# Fitting a nanobody to a YCII-related domain

A protein surface that mixes greasy side chains with acidic ones poses an awkward problem. A binder gains by shielding the nonpolar groups from water, but pays for any carboxylate it buries without a partner. This site, on a YCII-related domain-containing protein from Bacillales, presented that mixture across strands, loops and a stretch of helix.

Target sequence: MKYFMVLLPMLDEEKSKQYRQDHLDYIAKKDEEGHVFAKGRFVDGFGGMVIYIAEDLAHAESIAKEDPYVVKEARTYEIHEWEMTTRAVLPE

Starting nanobody: QLQLVESGGGLVQAGGSMRLSCAASRNIIDHLVGWHRQAPGKQRELVAKIRDDRTNYADSVKGRFTISRDNTKNTVYLQMNSLKVEDTAVYYCAAIDFSAFKLYWGQGTQVTVSS

Modelled complex:
Amino acid sequence: MKYFMVLLPMLDEEKSKQYRQDHLDYIAKKDEEGHVFAKGRFVDGFGGMVIYIAEDLAHAESIAKEDPYVVKEARTYEIHEWEMTTRAVLPE
Amino acid sequence: QLQLVESGGGLVQAGGSMRLSCAASRNIIDHLVGWHRQAPGKQRELVAKIRDDRTNYADSVKGRFTISRDNTKNTVYLQMNSLKVEDTAVYYCAAIDFSAFKLYWGQGTQVTVSS
Repeated sequence: MKYFMVLLPMLDEEKSKQYRQDHLDYIAKKDEEGHVFAKGRFVDGFGGMVIYIAEDLAHAESIAKEDPYVVKEARTYEIHEWEMTTRAVLPE
Repeated sequence: QLQLVESGGGLVQAGGSMRLSCAASRNIIDHLVGWHRQAPGKQRELVAKIRDDRTNYADSVKGRFTISRDNTKNTVYLQMNSLKVEDTAVYYCAAIDFSAFKLYWGQGTQVTVSS
């Protein structure tokens, strides 16, 4: 399993407000499936970021494309495979 | 400040080809640049995007449209082949500047595909 950094830059603030709950529900579902390592918004308002766990880039990109934020053009996405190093204790 | 100017739109017969250009007022080598379109009565949709050498396409245009860029001219292109009536829309160029954290939109160019 590999890590993928997904940026979600803001495209439309009104759509982002409108679809926020749908986005949060989607992320929670993917988290329950074991695909979410970390998530959060940028406090400066640029958008947000999700770190996905997936088999490869194609798998991670399919998850990112189905995010309600991306489907509705509230946000776009930029994805990179990330060779993560951390001092944090990782979950099992 | 970044200005984006689209050009190359117009009327074309179905099955034909057209190339759109998005000229930027300054260097956009590190920007995420996308073509978006909005048909009458429809929501805006992403058509294609490019950053560095990586491209992505909407399923409806895969195999027919190609996004590319010429960094020496600060220009991003959309080559549209095998055009269909459903490709009729206003096409917008958008750029995201990751150093300034800003989004820029062009004014749009009309593409009309006649049967």

Every structure and binding change described here was a computational prediction rather than an experimental observation. Each mutant was compared with its parent, the best design up to that point. Residues are numbered sequentially along each chain, not by an antibody scheme.

## The CDR2 and CDR3 loops

The first mutant changed isoleucine 96 to leucine in the nanobody's CDR3. The starting design could not be placed reliably on the target, so the isoleucine's contacts were unknown. The mutant ranked worse and was dropped. Its placement was also uncertain, leaving no structural explanation.

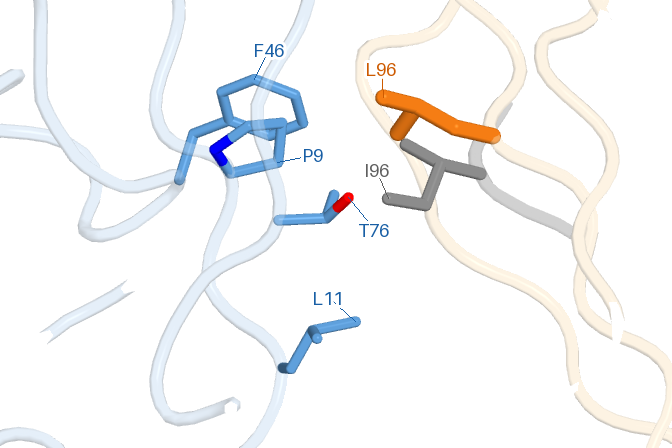
Isoleucine 96 to leucine, with the old side chain in gray, the new one in orange, and target Pro9, Leu11, Phe46 and Thr76 in blue. Each close-up shows one of several predicted models, with close polar atoms joined by dashes; a bond that most other predictions lack is treated as absent in the text.

In CDR2, asparagine 56 to histidine likewise altered a residue with no known partners. This mutation was computed to be unfavorable, again without a dependable structure to show why, and the starting design remained the parent.

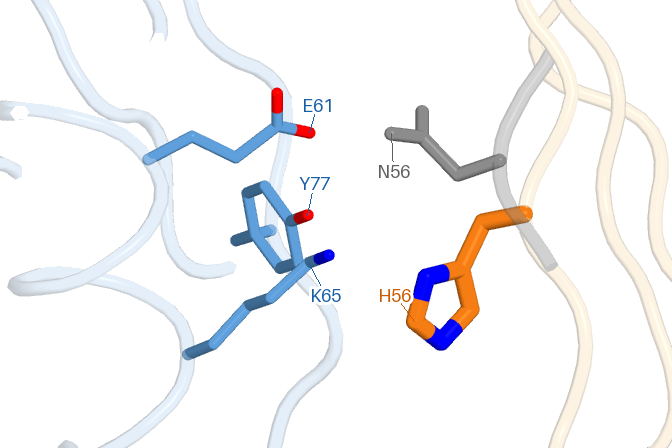
Asparagine 56 to histidine, with target Glu61, Lys65 and Tyr77.

The next mutant combined asparagine 56 to serine, phenylalanine 98 to leucine and leucine 103 to arginine, all at positions whose contacts were undefined. It ranked far better and became the parent. A credible complex now appeared, with Ser56 hydrogen-bonded to target Glu73 and Leu98 resting against target Pro9 and Glu78. Arg103 lay along target Met10, hydrogen-bonded to the backbone of Met10 and Leu11, and formed a salt bridge with target Glu13. Pairing up those polar groups plausibly helped, but no single mutation could take the credit.

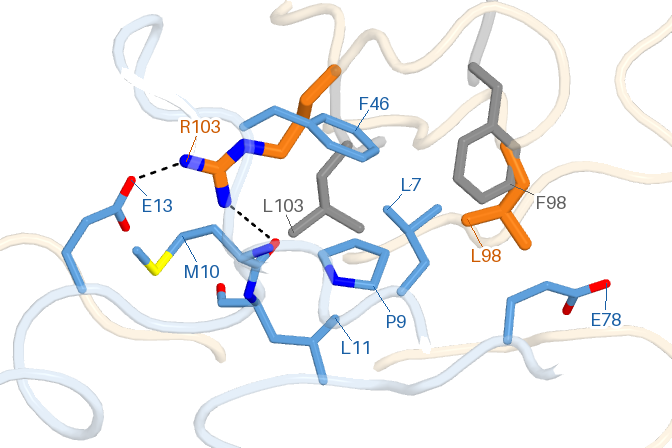
Phenylalanine 98 to leucine and leucine 103 to arginine, with target residues including Pro9, Met10, Leu11, Glu13 and Glu78.

Leucine 98 to asparagine put an amide of similar size where the leucine had met target Pro9 and Glu78. It was predicted to be strongly deleterious, and the complex lost its defined arrangement. A polar amide was probably poor company for the proline's hydrocarbon ring, and Leu98 stayed.

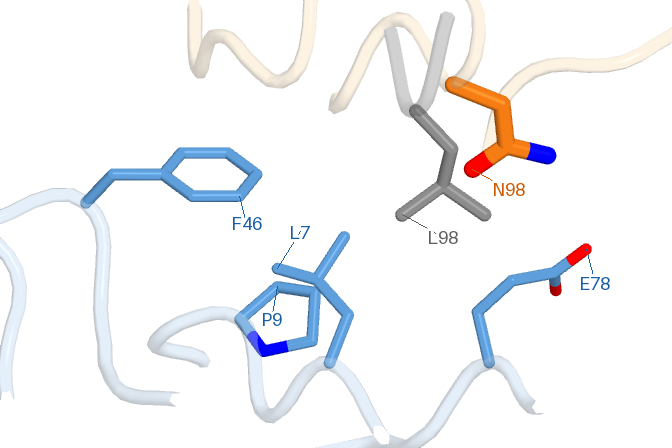
Leucine 98 to asparagine, overlaid on the parent's pose, with target Leu7, Pro9, Phe46 and Glu78.

## Around the target's glutamates

Arginine 103 to tyrosine replaced the side chain that engaged target Glu13 and the backbone of Met10 and Leu11. The mutant ranked far worse and had no convincing placement. Tyrosine can donate a hydrogen bond, but it lacks arginine's positive charge and fan of donors, which likely mattered here.

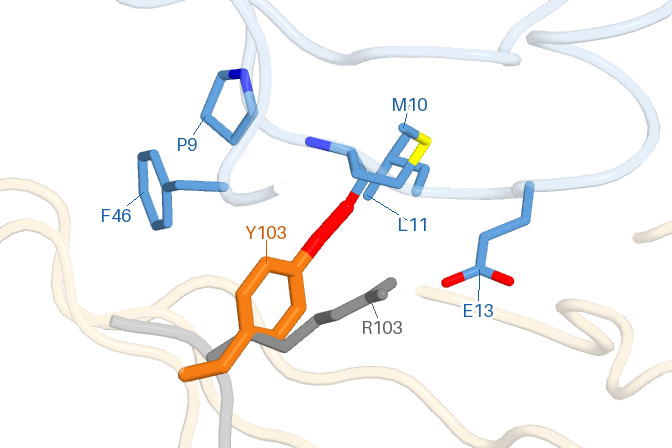
Arginine 103 to tyrosine, with target Pro9, Met10, Leu11, Glu13 and Phe46.

Serine 56 to valine exchanged the hydroxyl bonded to target Glu73 for a branched hydrocarbon. The change was computed to be highly unfavorable, leaving the binding geometry unresolved. Valine's side chain cannot hydrogen-bond to a carboxylate, and its extra bulk may also have been unwelcome.

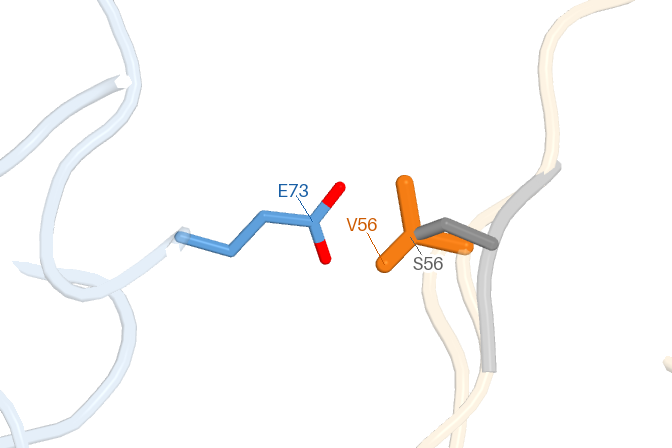
Serine 56 to valine, overlaid on the parent's pose, with target Glu73.

Lysine 102 to tyrosine altered a CDR3 residue that only grazed target Phe46. This mutant ranked far worse and could not be positioned reliably. So faint a contact did not explain so large a loss.

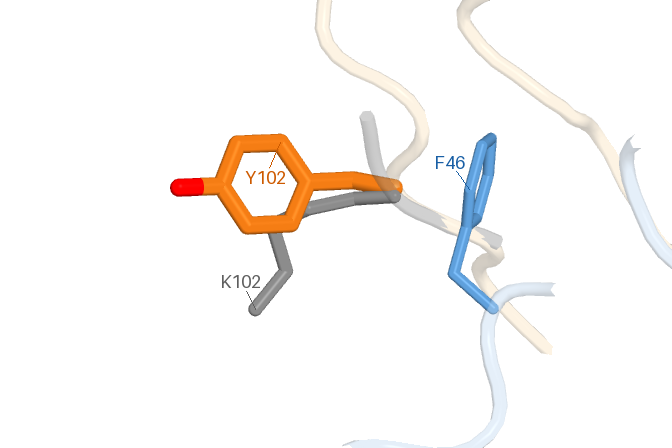
Lysine 102 to tyrosine, overlaid on the parent's pose, with target Phe46.

Back in CDR2, arginine 51 to tyrosine replaced the salt-bridge partner of target Glu78. The prediction was strongly deleterious, with no trustworthy complex, so the triple mutant remained the parent. A neutral ring was presumably no substitute for a positive charge beside this glutamate.

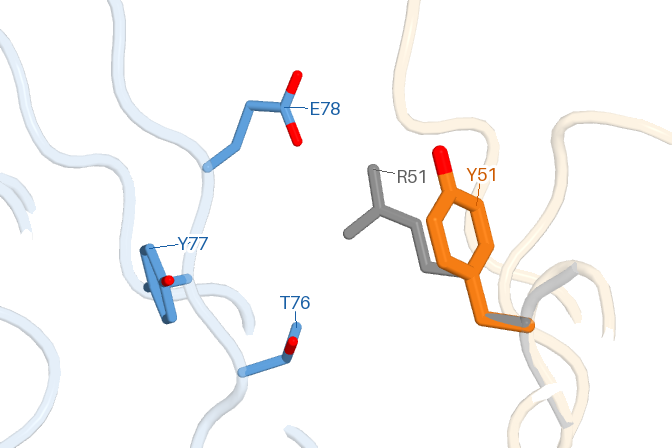
Arginine 51 to tyrosine, overlaid on the parent's pose, with target Thr76, Tyr77 and Glu78.

## The nonpolar patch around target Phe46

Phenylalanine 101 to methionine changed the CDR3 residue that sat against target Leu7, Phe42 and Phe46. The mutant ranked better and became the new parent. Met101 touched the same residues, so the gain did not reflect any new partner. Its flexible, still nonpolar chain may have settled among them more comfortably than a rigid ring.

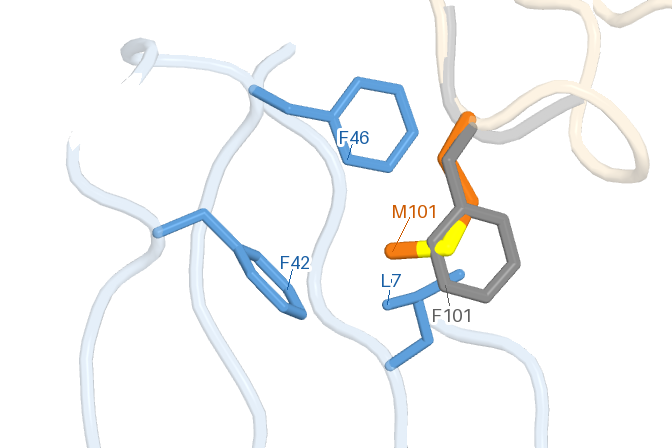
Phenylalanine 101 to methionine, with target Leu7, Phe42 and Phe46.

Next door, lysine 102 to serine shortened the side chain that still just brushed target Phe46. It was computed to be unfavorable, and the lysine was kept. Serine made the same glancing contact, which left the result unexplained. Since both tyrosine and serine lost ground, lysine's charge may have helped near an acidic surface, or it may have influenced the loop's shape.

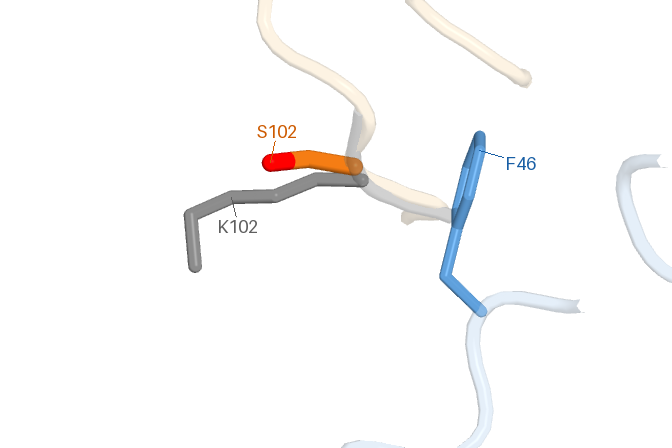
Lysine 102 to serine, with target Phe46.

Isoleucine 96 to methionine revisited a residue now seen to lean on target Pro9 and Phe46. The mutant ranked far worse, and no clear binding mode emerged. Leucine had also fared poorly here in the starting design, suggesting that greasiness alone was insufficient and that isoleucine's branching near the backbone mattered.

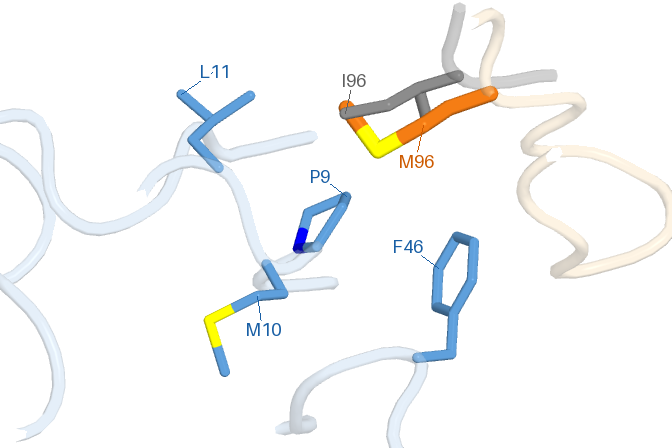
Isoleucine 96 to methionine, with target Pro9, Met10, Leu11 and Phe46.

## The target's Leu11 loop and neighboring strands

Another mutant combined lysine 49 to leucine, arginine 51 to glutamate and arginine 103 to asparagine. In the parent, Lys49 touched target Leu11 and Glu73, Arg51 paired with target Glu78, and Arg103 held target Met10, Leu11 and Glu13. Together the mutations were predicted to be strongly deleterious, and none was kept. The complex became uncertain, perhaps because positive charges had been stripped from an acidic site and a carboxylate set opposite Glu78. The individual effects could not be separated.

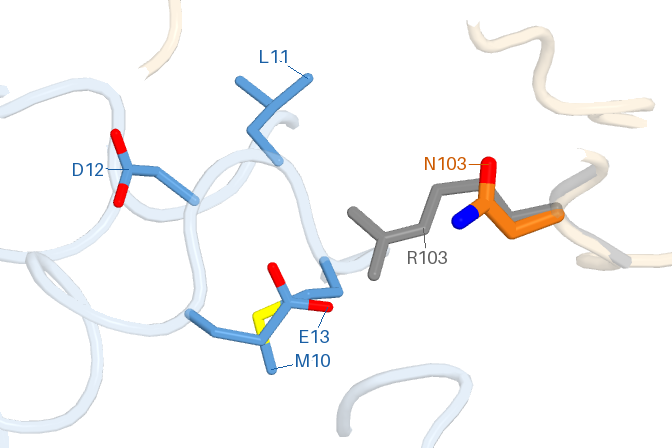
Arginine 103 to asparagine, overlaid on the parent's pose, with target Met10, Leu11, Asp12 and Glu13.

Leucine 98 to phenylalanine returned the starting residue to a position where leucine now contacted only target Glu78. This was computed to be favorable and was carried forward. The ring reached target Pro9 and Thr76 as well as Glu78, so a broader nonpolar face probably covered this surface better than leucine or asparagine could. It also hinted that the earlier triple mutant had owed its gain to one or both of its other mutations.

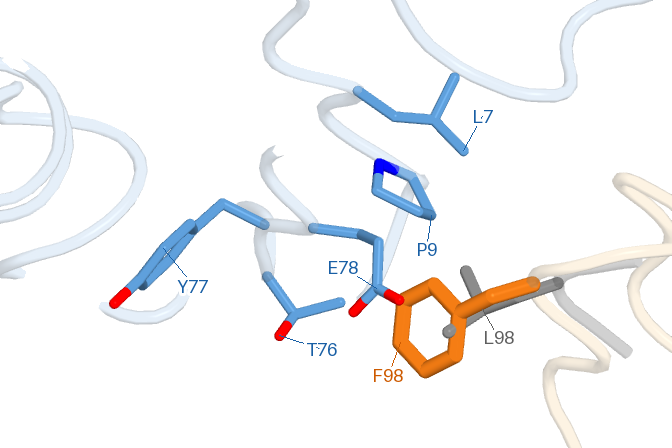
Leucine 98 to phenylalanine, with target Leu7, Pro9, Thr76, Tyr77 and Glu78.

Arginine 103 to phenylalanine replaced a residue that, in this parent, lay against target Met10, hydrogen-bonded to its backbone and paired with target Glu13. The mutant ranked far worse. Phe103 touched target Met10 and Leu11 without those polar bonds, and the nanobody shifted. Its His36 and Arg44 picked up target Glu73, though Arg44 also came near the like charge of target Lys15. Meanwhile, binder Leu32 lost target Thr76, and binder Leu46 and Lys49 lost target Leu11. The arginine, which stayed, seemed to help hold the whole interface in register.

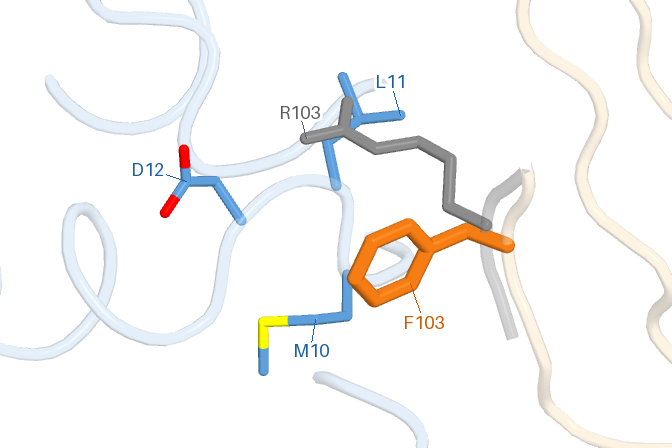
Arginine 103 to phenylalanine, with the parent overlaid on the mutant's pose beside target Met10, Leu11 and Asp12.

Isoleucine 96 to phenylalanine introduced a ring where the isoleucine met target Pro9 and Phe46. It was predicted to be highly deleterious, and the nanobody had no settled position. Leucine, methionine and phenylalanine had now all fallen short, consistent with a spot that suited isoleucine's particular shape.

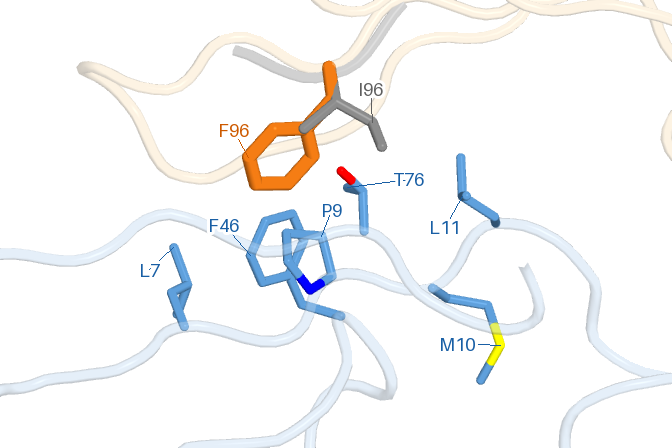
Isoleucine 96 to phenylalanine, overlaid on the parent's pose, with target residues including Pro9, Leu11 and Phe46.

In CDR1, leucine 32 to phenylalanine enlarged a side chain nestled against target Leu11 and Thr76. This mutant ranked far worse. Phe32 kept both neighbors, but the salt bridge between binder Arg103 and target Glu13 disappeared. The bulkier ring may have nudged the interface enough to separate that pair.

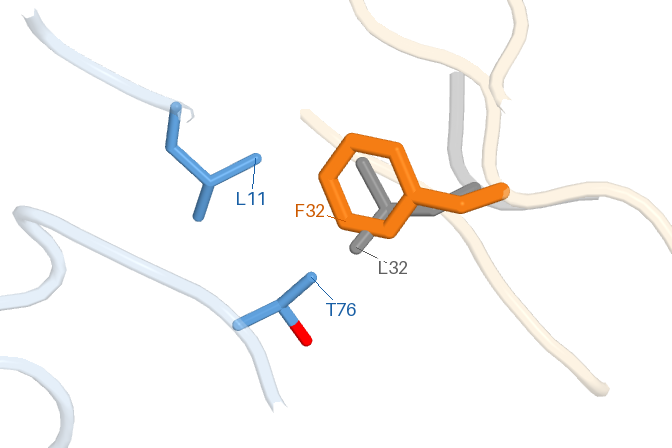
Leucine 32 to phenylalanine, with target Leu11 and Thr76.

Arginine 51 to lysine, serine 56 to threonine and arginine 103 to leucine were made together. Arg51 had engaged target Glu78 and the Tyr77 backbone, Ser56 had bonded to target Glu73, and Arg103 had held target Met10 and Glu13. The combination was computed to be very unfavorable and gave no reliable complex. Lysine kept a charge and threonine a hydroxyl, whereas leucine kept none of arginine's polar chemistry. That made position 103 a reasonable suspect, although this mutant did not isolate it.

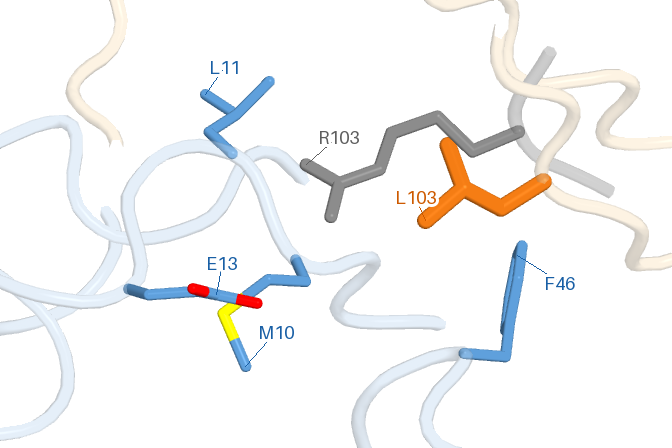
Arginine 103 to leucine, with target Met10, Leu11, Glu13 and Phe46.

## The interface as a whole

The best design overall was the parent that had regained Phe98. It differed from the start by asparagine 56 to serine, phenylalanine 101 to methionine and leucine 103 to arginine. It ranked far better than the starting nanobody, and its interface was predicted with moderate confidence.

Final sequence: QLQLVESGGGLVQAGGSMRLSCAASRNIIDHLVGWHRQAPGKQRELVAKIRDDRTSYADSVKGRFTISRDNTKNTVYLQMNSLKVEDTAVYYCAAIDFSAMKRYWGQGTQVTVSS

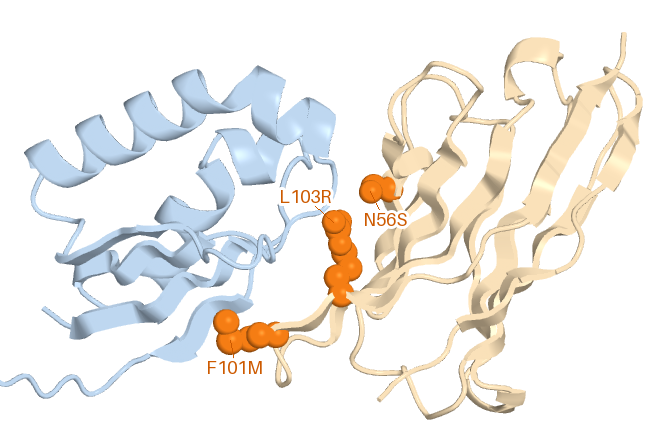
The final complex, with the target in pale blue, the nanobody in pale orange and the side chains that differ from the start as orange spheres.

The predictions favored a binder that gave the target's glutamates polar partners. Arginine at 103 paired with target Glu13 and arginine at 51 with target Glu78, each also bonding to nearby target backbone. Lysine at 49 and a small hydroxyl side chain at 56 shared target Glu73.

Nonpolar contacts were favored when the shape fitted: leucine at 32 against target Leu11 and Thr76, isoleucine at 96 against target Pro9 and Phe46, a broad ring at 98 across target Pro9, Thr76 and Glu78, and flexible methionine at 101 among target Leu7, Phe42 and Phe46. From the framework, Gln43 and Leu46 added contacts with target Glu14 and Leu11, respectively.

The predictions argued against neutral replacements at 51, 102 or 103, valine or histidine at 56, a small polar residue at 98, a bulkier ring at 32, and treating other greasy side chains as interchangeable with isoleucine at 96.